# Nanobody mutations along a helix and strand surface of Klebsiella IprA

The surface covered by this nanobody lay on the IprA winged helix-turn-helix domain-containing protein from Klebsiella, where largely polar helical residues met short strands and their adjoining loops. All structures and outcomes here were computed, so each change in binding is a prediction and none was measured.

Target sequence: MNSQLRYSRHIYLRTQETSSIGLISINEAHKIIAEQQLWENVTRLLEYSSAKVYAHCFKVSKLSCYEIIVHQLIELNNEPEAIKNKITAANYILSRTFLSRSGVMRTLAKLKQLGAIQLHRGILVTMNQLPPSLKLSE

Starting nanobody: EVQLLESGGGEVQPGGSLRLSCAASGFTISDADMHWYRQAPGKQREWVSTIRRGGTLLKAESVKGRFTISRDNAKNTLYLQMSSLRAEDTAVYYCARNAGYGNYQLVWGQGTLVTVKP

This is the structural model for those sequences.
């Protein structure tokens, strides 16, 4: 990602499987891109990445709070073991959504009570069939 | 067809030990997260311990230091070594699996009864 976008400091990359990664400085990357005339390729990558981000945001904005939590639990369950072992389900959801801590904690507690998920010290251990909707007390 | 067959349950005195076994067929045990659960009469099924496919061990606080989950990949078998048994450990013990990426629902065995006599 091009560092000329100062707002990109909140963007992180994660591999989904064992990967080899090369690193270069942003100044070296800009030089190579200019010298090898790769700005069109960078533009295509940005267009692709932006479309993916937009699709995610659109999807999340159409969902109820419960549906957002379910989506994030499924994503968490698919994370690498190292990540699943370190981050609590509540913190995973809160770091990736606009939801309140109290709403998230209440929903997770209800799902645990119903046996739909199992948590250990906040870590997601198992998921079972999640109900399509959840009645929350106010 | 995936099948899980528990064995090794029985009656034991308080402070005693048992080793439960779960023979798996229809899949390779090291490709899945494997779990032990238990259900006491009149209660909800309760998580006991997990071994993730990558080898991570997780234990419920109530059994920490007393129960050890393990697996033997050559025999395709999951184990629960139980020690320092207490009356509250009396339950039907179930083996369960998660199939890993994309398949999060649990598949259950038939259960094996453990009774700790007072």
């Amino acid at each position: 990602m091009n560092s000329q976008l100062r707002y990109s400091r909140h963007i992180y990359l994660r591999t989904q499987e064992t990967s080899s990664i090369g690193l270069i400085s942003i100044n070296e990357a800009h030089k190579i891109i200019a010298e090898q005339q790769l700005w069109e390729n960078v533009t295509r990558l940005l267009e692709y990445s932006s479309a993916k981000v937009y699709a995610h945001c659109f999807k999340v904005s159409k969902l109820s709070c419960y549906e957002i939590i379910v989506h994030q639990l499924i994503e968490l369950n698919n994370e690498p073991e190292a990540i699943k072992n370190k981050i609590t389900a509540a913190n995973y959801i809160l770091s990736r959504t606009f939801l309140s801590r109290s709403g998230v904690m209440r929903t997770l507690a209800k799902l645990k009570q119903l046996g739909a998920i199992q948590l250990h010290r906040g870590i997601l251990v198992t998921m079972n069939q999640l109900p399509p909707s959840l009645k929350l007390s106010e | 067809e995936v099948q899980l067959l528990e064995s090794g349950g029985g009656e034991v005195q308080p402070g005693g030990s048992l080793r439960l076994s779960c023979a798996a067929s229809g899949f390779t045990i090291s490709d899945a997260d494997m779990h032990w659960y238990r259900q006491a009469p009149g209660k909800q099924r309760e998580w006991v311990s997990t071994i993730r496919r990558g080898g991570t061990l997780l234990k419920a606080e109530s059994v920490k230091g007393r129960f050890t989950i393990s697996r033997d990949n050559a025999k395709n078998t999951l184990y629960l070594q139980m020690s320092s048994l207490r009356a509250e450990d009396t339950a039907v013990y179930y083996c369960a699996r998660n199939a890993g990426y994309g398949n999060y629902q649990l598949v259950w065995g038939q259960g094996t009864l453990v009774t700790v006599k007072p």

Numbering runs sequentially along each chain, without an antibody numbering scheme.

At the start, the binder's W47, T50 and L58 gathered around target V125, while its H35, Y37 and L106 met target T126. CDR2 residues R52, G54 and T56 engaged the target's helical E81/N85 patch. In CDR3, Y101 rested against target N78, and Y104 against target I74, M127 and N128.

## Design 1: A32Y/N103P

A32Y/N103P ranked better than the start and became the current lead. CDR1 position 32 made no lasting target contact as either residue. In CDR3, P103 grazed target Q129 and L130, where asparagine had held nothing, and neighboring Y104 gained a backbone hydrogen bond to target Q129. Proline may have steadied the loop, although neither mutation was tested alone.

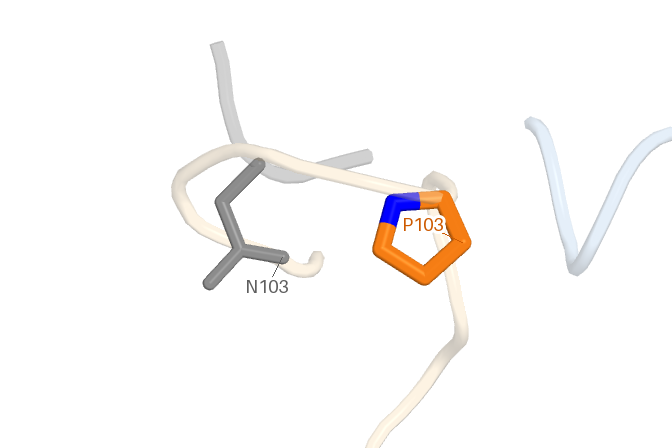
N103P, with the old binder overlaid on the new pose, the old side chain gray and the new orange; target residues, otherwise blue, are too distant to appear. Throughout, dashed lines are the polar contacts of just the one model drawn; a bond that most other predictions lack is treated as absent in the text.

## Design 2: G55K/K59V/Y104L

G55K/K59V/Y104L was expected to reduce affinity and was dropped. In CDR2, position 55 still brushed target E81, and the backbone at 59 still bonded to target H120. Binder L104 kept the packing against target I74 and M127 but lost a backbone hydrogen bond to N128. An aromatic ring may fill that site better, though the CDR2 mutations could also have contributed.

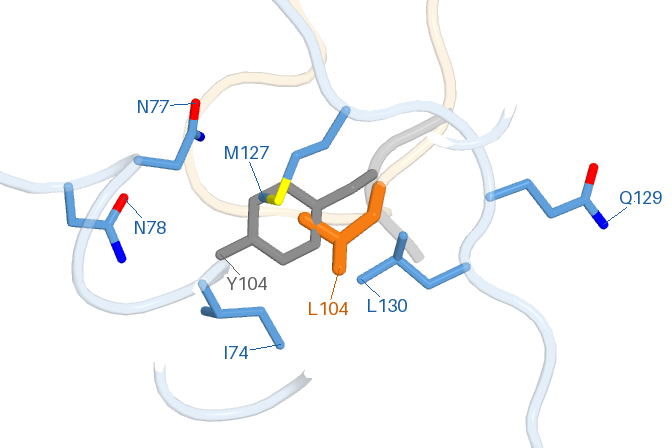
Y104L among target I74, M127, Q129 and L130.

## Design 3: T56S/G102Y/Y104F

T56S/G102Y/Y104F was superior by the score, and all three mutations were carried forward. Binder S56 preserved threonine's hydrogen bonds to target E81 and N85. In CDR3, Y102 packed against target L130 and bonded to its backbone, where glycine had lacked a steady partner, while F104 added L130 to the I74/M127 contact.

Binder P103 also engaged target Q129 and L130 more closely. This broader CDR3 contact plausibly outweighed the lost hydrogen bond between binder Y37 and target T126.

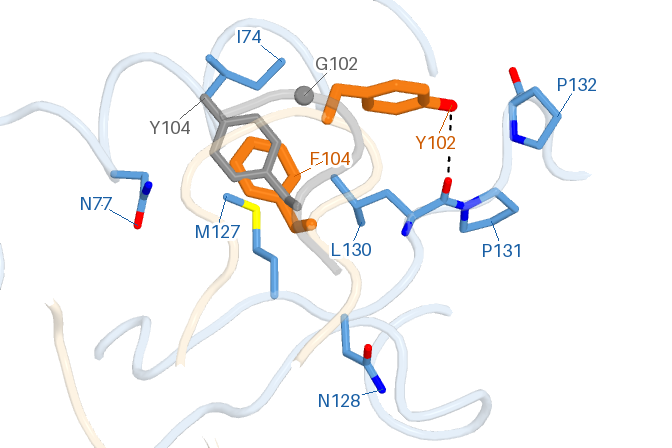
Y104F and G102Y beside target I74, M127, L130 and P131.

## Design 4: G55R/Y102I

G55R/Y102I ranked far worse than the current lead. No reliable binding pose emerged, so only the old contacts offered clues. Isoleucine lacks the ring and hydroxyl that binder Y102 had presented to target L130. Arginine added bulk at a CDR2 glycine that had only skimmed target E81.

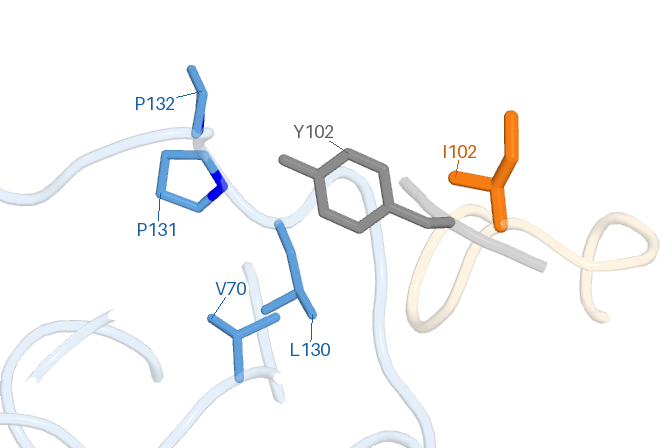
Y102I overlaid on the current lead's pose, near target V70, L130, P131 and P132.

## Design 5: R52K/F104T

R52K/F104T was expected to hurt greatly, and the binder could not be placed with confidence. Binder R52 had hydrogen-bonded to target N85 and the L124 backbone, an arrangement that lysine may not reproduce despite its matching charge. Threonine at 104 also offered much less nonpolar surface for target I74, M127 and L130.

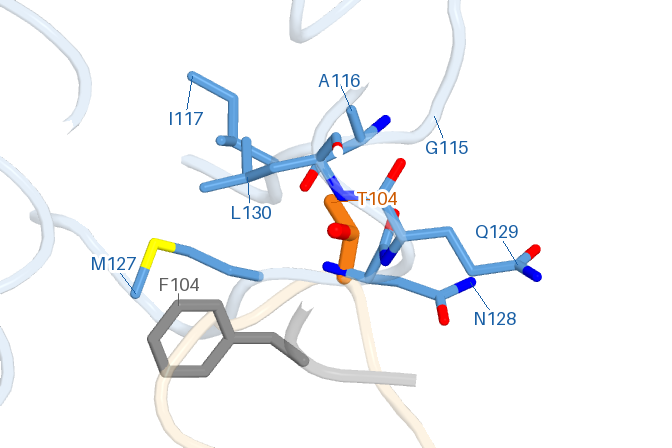
F104T superimposed on the current lead's pose, with target M127, N128, Q129 and L130.

## Design 6: H35L/F104L

H35L/F104L was far inferior by the score and gave no dependable pose. It replaced the CDR1 histidine lying against target T126 and the CDR3 ring lying against target I74, M127 and L130. L104 had still allowed a pose in design 2, which cast some suspicion on H35L, but the surrounding sequence differed.

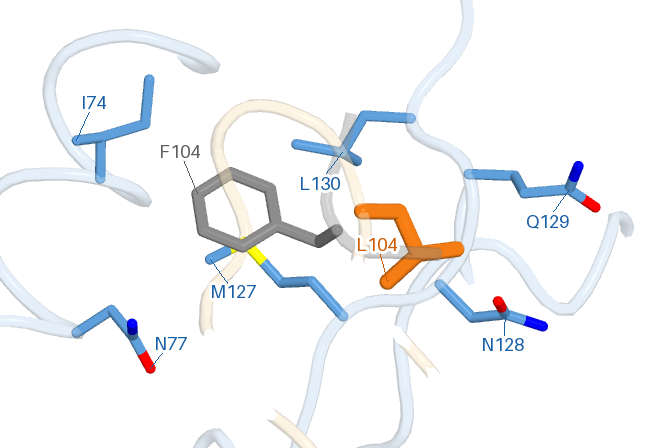
F104L placed on the current lead's pose, near target I74, M127 and L130.

## Design 7: G54Y/K59T/Y102K

G54Y/K59T/Y102K ranked worse and was not kept. Binder Y54 retained the backbone hydrogen bond to target E81 and added packing there. However, T59 lost the bond to target H120, and K102 gave up tyrosine's hold on target L130. Binder L58 also left target V125. New hydrogen bonds from binder H35 and Y37 to target T126 apparently did not compensate.

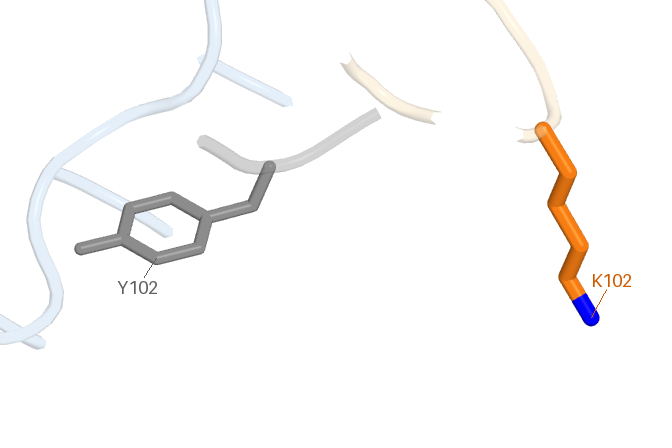
Y102K, with the old binder overlaid on the new pose and no target residue near enough to draw.

## Design 8: R52Y/Y102V

R52Y/Y102V was expected to reduce affinity sharply. The pose was uncertain, but both mutations removed binder side chains that had combined packing with hydrogen bonding. Rigid tyrosine may not follow arginine's path past target E81, K84 and N85, and valine may be too short to reach target L130.

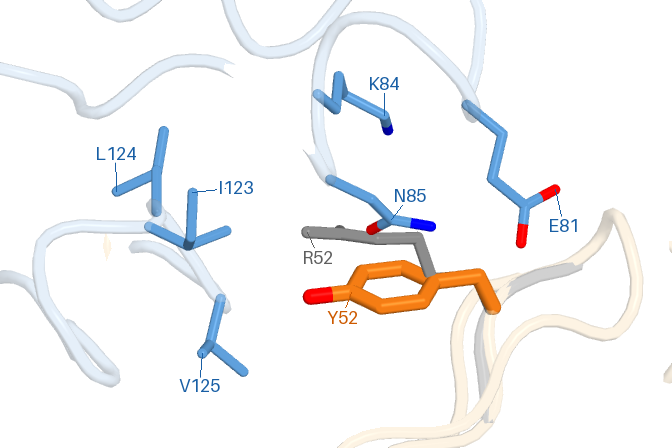
R52Y laid over the current lead's pose, among target E81, K84, N85 and L124.

## Design 9: D33R/P103L/F104I

D33R/P103L/F104I ranked far worse, with no trustworthy model of the complex. In CDR1, D33 had formed a salt bridge with target K84, so arginine risked turning attraction into repulsion. CDR3 simultaneously lost the proline beside target Q129 and the ring against target M127. Any of these could have mattered.

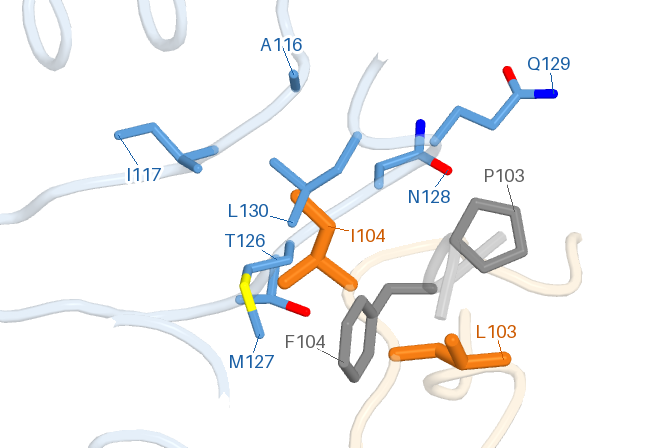
F104I and P103L overlaid on the current lead's pose, along target T126 through L130.

## Design 10: R52P/G54L

R52P/G54L was greatly inferior by the score, and the binder's placement was unresolved. Proline cannot supply the side-chain hydrogen bonds that arginine had offered target N85 and L124. Together with leucine, it may also have distorted the CDR2 turn where the G54 backbone had bonded to target E81.

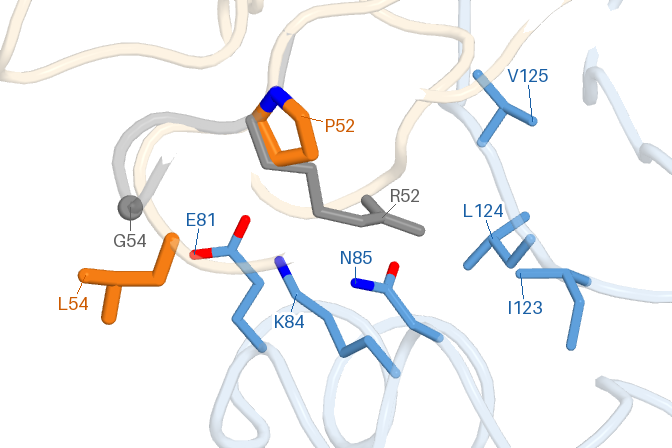
R52P and G54L set on the current lead's pose, facing target E81, K84, N85 and L124.

## Design 11: H35R/Y102F/F104S

H35R/Y102F/F104S was expected to hurt severely. No convincing pose remained to separate the possible causes. The binder acquired a long, charged residue where histidine had met target T126, lost the hydroxyl near target L130, and exchanged its ring at the target's hydrophobic I74/M127/L130 patch for a small polar group.

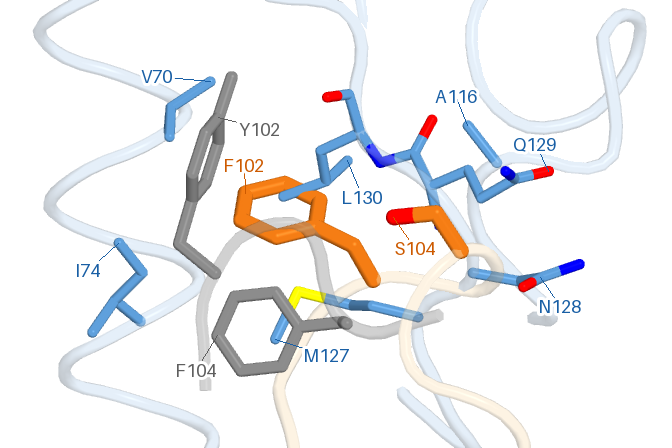
Y102F and F104S superimposed on the current lead's pose, near target V70, I74, M127 and L130.

## Design 12: T50F/G54D

T50F/G54D ranked much worse and could not be positioned reliably. CDR2 residue T50 had already touched target V125, so phenylalanine may have overcrowded that spot. Aspartate at binder position 54 would bring negative charge close to target E81, another plausible penalty.

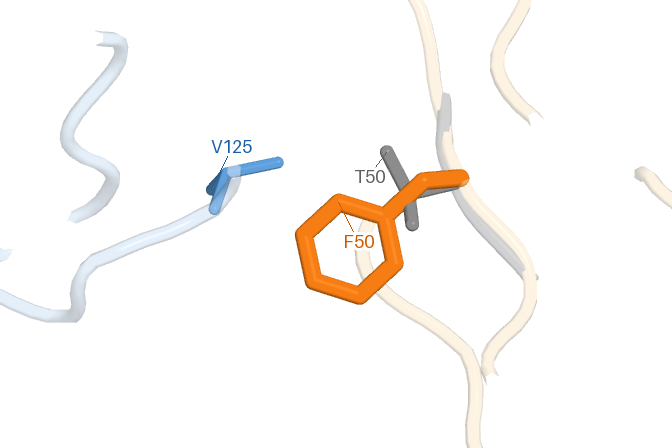
T50F placed on the current lead's pose, next to target V125.

## Design 13: G54T/P103A

G54T/P103A was far inferior by the score, leaving the pose in doubt. Both original binder residues had made backbone hydrogen bonds, G54 to target E81 and P103 to target Q129 and L130. Such bonds can survive substitution, so altered loop shape was a possible cause, but the contacts alone did not explain the drop.

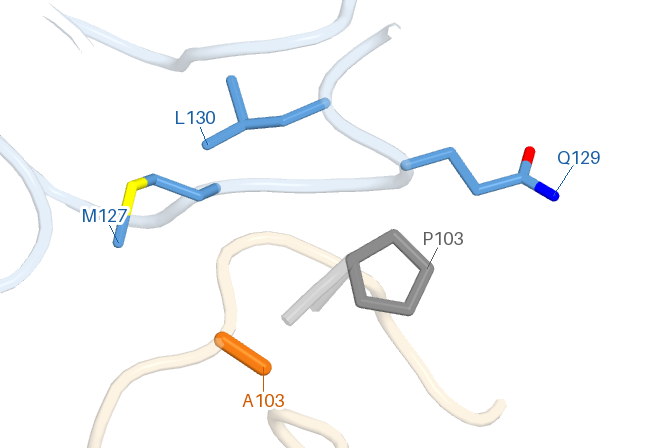
P103A laid over the current lead's pose, beside target M127, Q129 and L130.

## Design 14: G55L/L58F/Y102F

G55L/L58F/Y102F was expected to reduce affinity substantially. In CDR2, L55 remained marginal to the interface, while F58 reached beyond target V125 to H120 and I123. Yet framework W47 lost target H120, and framework E61 lost its salt bridge to target R121, suggesting that the larger ring displaced its neighbors. Binder F102 also let go of target L130, possibly for lack of the hydroxyl.

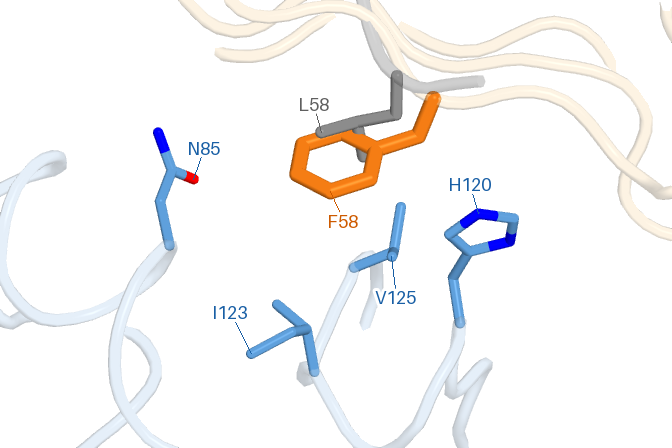
L58F with target N85, H120, I123 and V125.

## Design 15: K59Q/N98F

K59Q/N98F ranked far worse than the current lead, still design 3. Binder Q59 only brushed target H120, losing the backbone hydrogen bond. In CDR3, F98 exchanged asparagine's hydrogen bond to target T126 for packing against N77 and M127. Those polar losses may have been costly, but hydrogen bonds also appeared elsewhere, so the size of the decline remained unexplained.

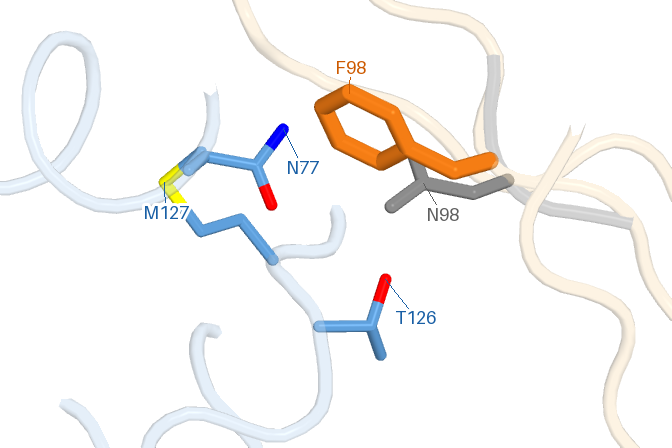
N98F among target N77, T126 and M127.

## Design 16: A99G/F104Y

A99G/F104Y was expected to enhance affinity and became the current lead. In CDR3, G99 lightly touched target N77 and N78, whereas alanine had made no stable contact. Binder Y104 retained the packing against target I74, M127 and L130 and bonded to the L130 backbone, in place of the earlier backbone bond to Q129.

Binder Y37 regained its hydrogen bond to target T126, although binder K59 and Y102 lost theirs to target H120 and L130. The added hydroxyl and a more adaptable loop may both have helped.

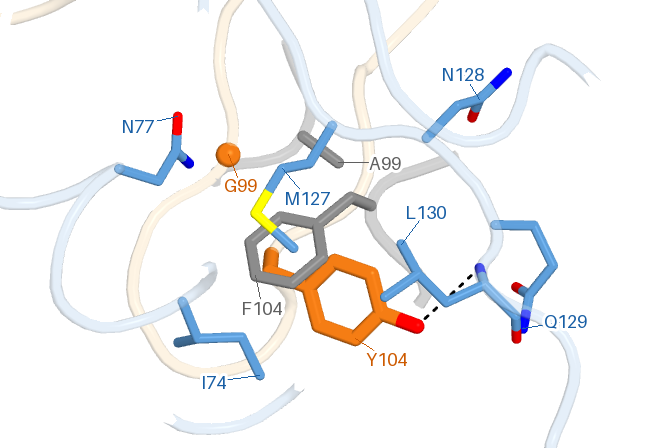
F104Y and A99G near target I74, N77, M127 and L130.

## Design 17: R52T/G54S

R52T/G54S was much inferior by the score to design 16 and yielded no credible pose. Threonine was probably too short to link target N85 and L124 as binder R52 had. Serine may also have constrained the glycine turn beside target E81.

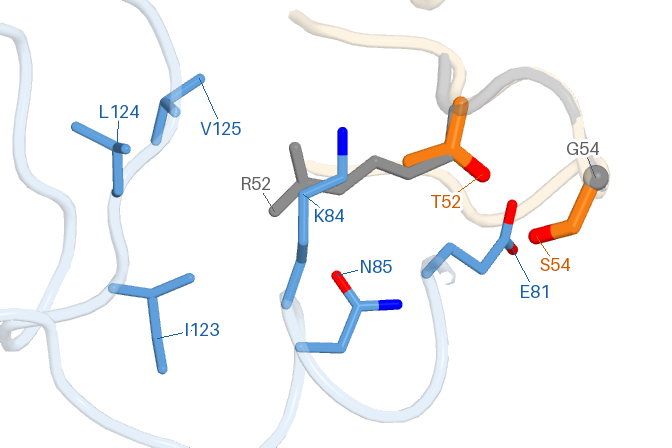
R52T and G54S overlaid on the current lead's pose, with target E81, K84, N85 and L124.

## Design 18: R52L/S56W/Y104F

R52L/S56W/Y104F ranked far worse, without a well-defined complex. Leucine removed the polar tip of binder R52, and tryptophan put a large ring where serine had bonded to target E81 and N85. Because F104 had served in an earlier lead, the CDR2 mutations seemed the likelier cause.

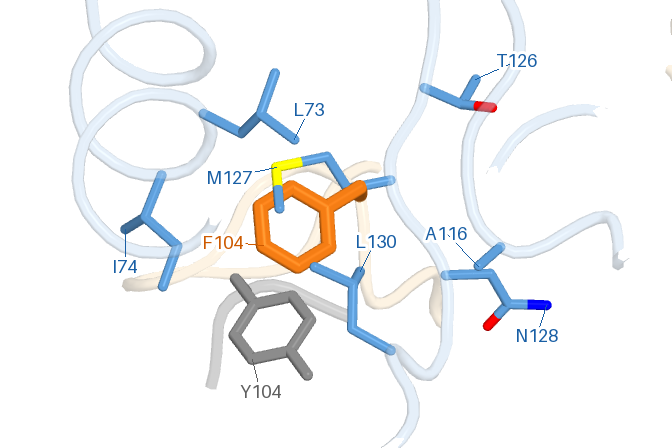
Y104F set on the current lead's pose, among target I74, M127 and L130.

## The resulting sequence and its interface

Design 16 was the best overall, ranking far better than the start with a confidently predicted interface. It carried A32Y/T56S/A99G/G102Y/N103P, and position 104 had returned to its original tyrosine.

Final nanobody: EVQLLESGGGEVQPGGSLRLSCAASGFTISDYDMHWYRQAPGKQREWVSTIRRGGSLLKAESVKGRFTISRDNAKNTLYLQMSSLRAEDTAVYYCARNGGYYPYQLVWGQGTLVTVKP

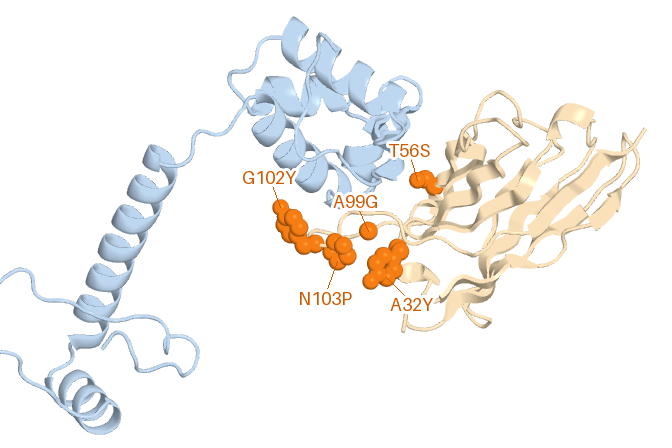
The whole final complex, with the target pale blue, the binder pale orange and side chains that differ from the start as orange spheres.

Because mutations always came in groups, preferences at single positions remain inferences. The predictions favored an aromatic residue at binder position 104 against target I74, M127 and L130, with tyrosine also able to bond to the L130 backbone. The best CDR3 paired it with G99, P103 and Y102, the last now resting on target I74. Binder N98 and the G100 backbone supplied polar partners for target N77 and N78.

At the target's E81/K84/N85 patch, the favored binder had acidic D33 opposite the lysine, R52 linking N85 to the L124 backbone, glycine at 54 and a small hydroxyl side chain at 56. Every design replacing R52 ranked far worse, even though that arginine sat near the positively charged target K84.

Over target V125 and T126, the predictions favored retaining binder H35, Y37, W47, T50, L58 and L106, with binder E61 paired to target R121 nearby. They argued against combinations that removed the ring at 104, replaced R52, G54 or Y102, reversed the charge at 33, or added bulk at 50, 55, 56, 58 or 98. Extra packing did not improve the ranking in designs 7, 14 and 15, where established polar contacts were lost along with it.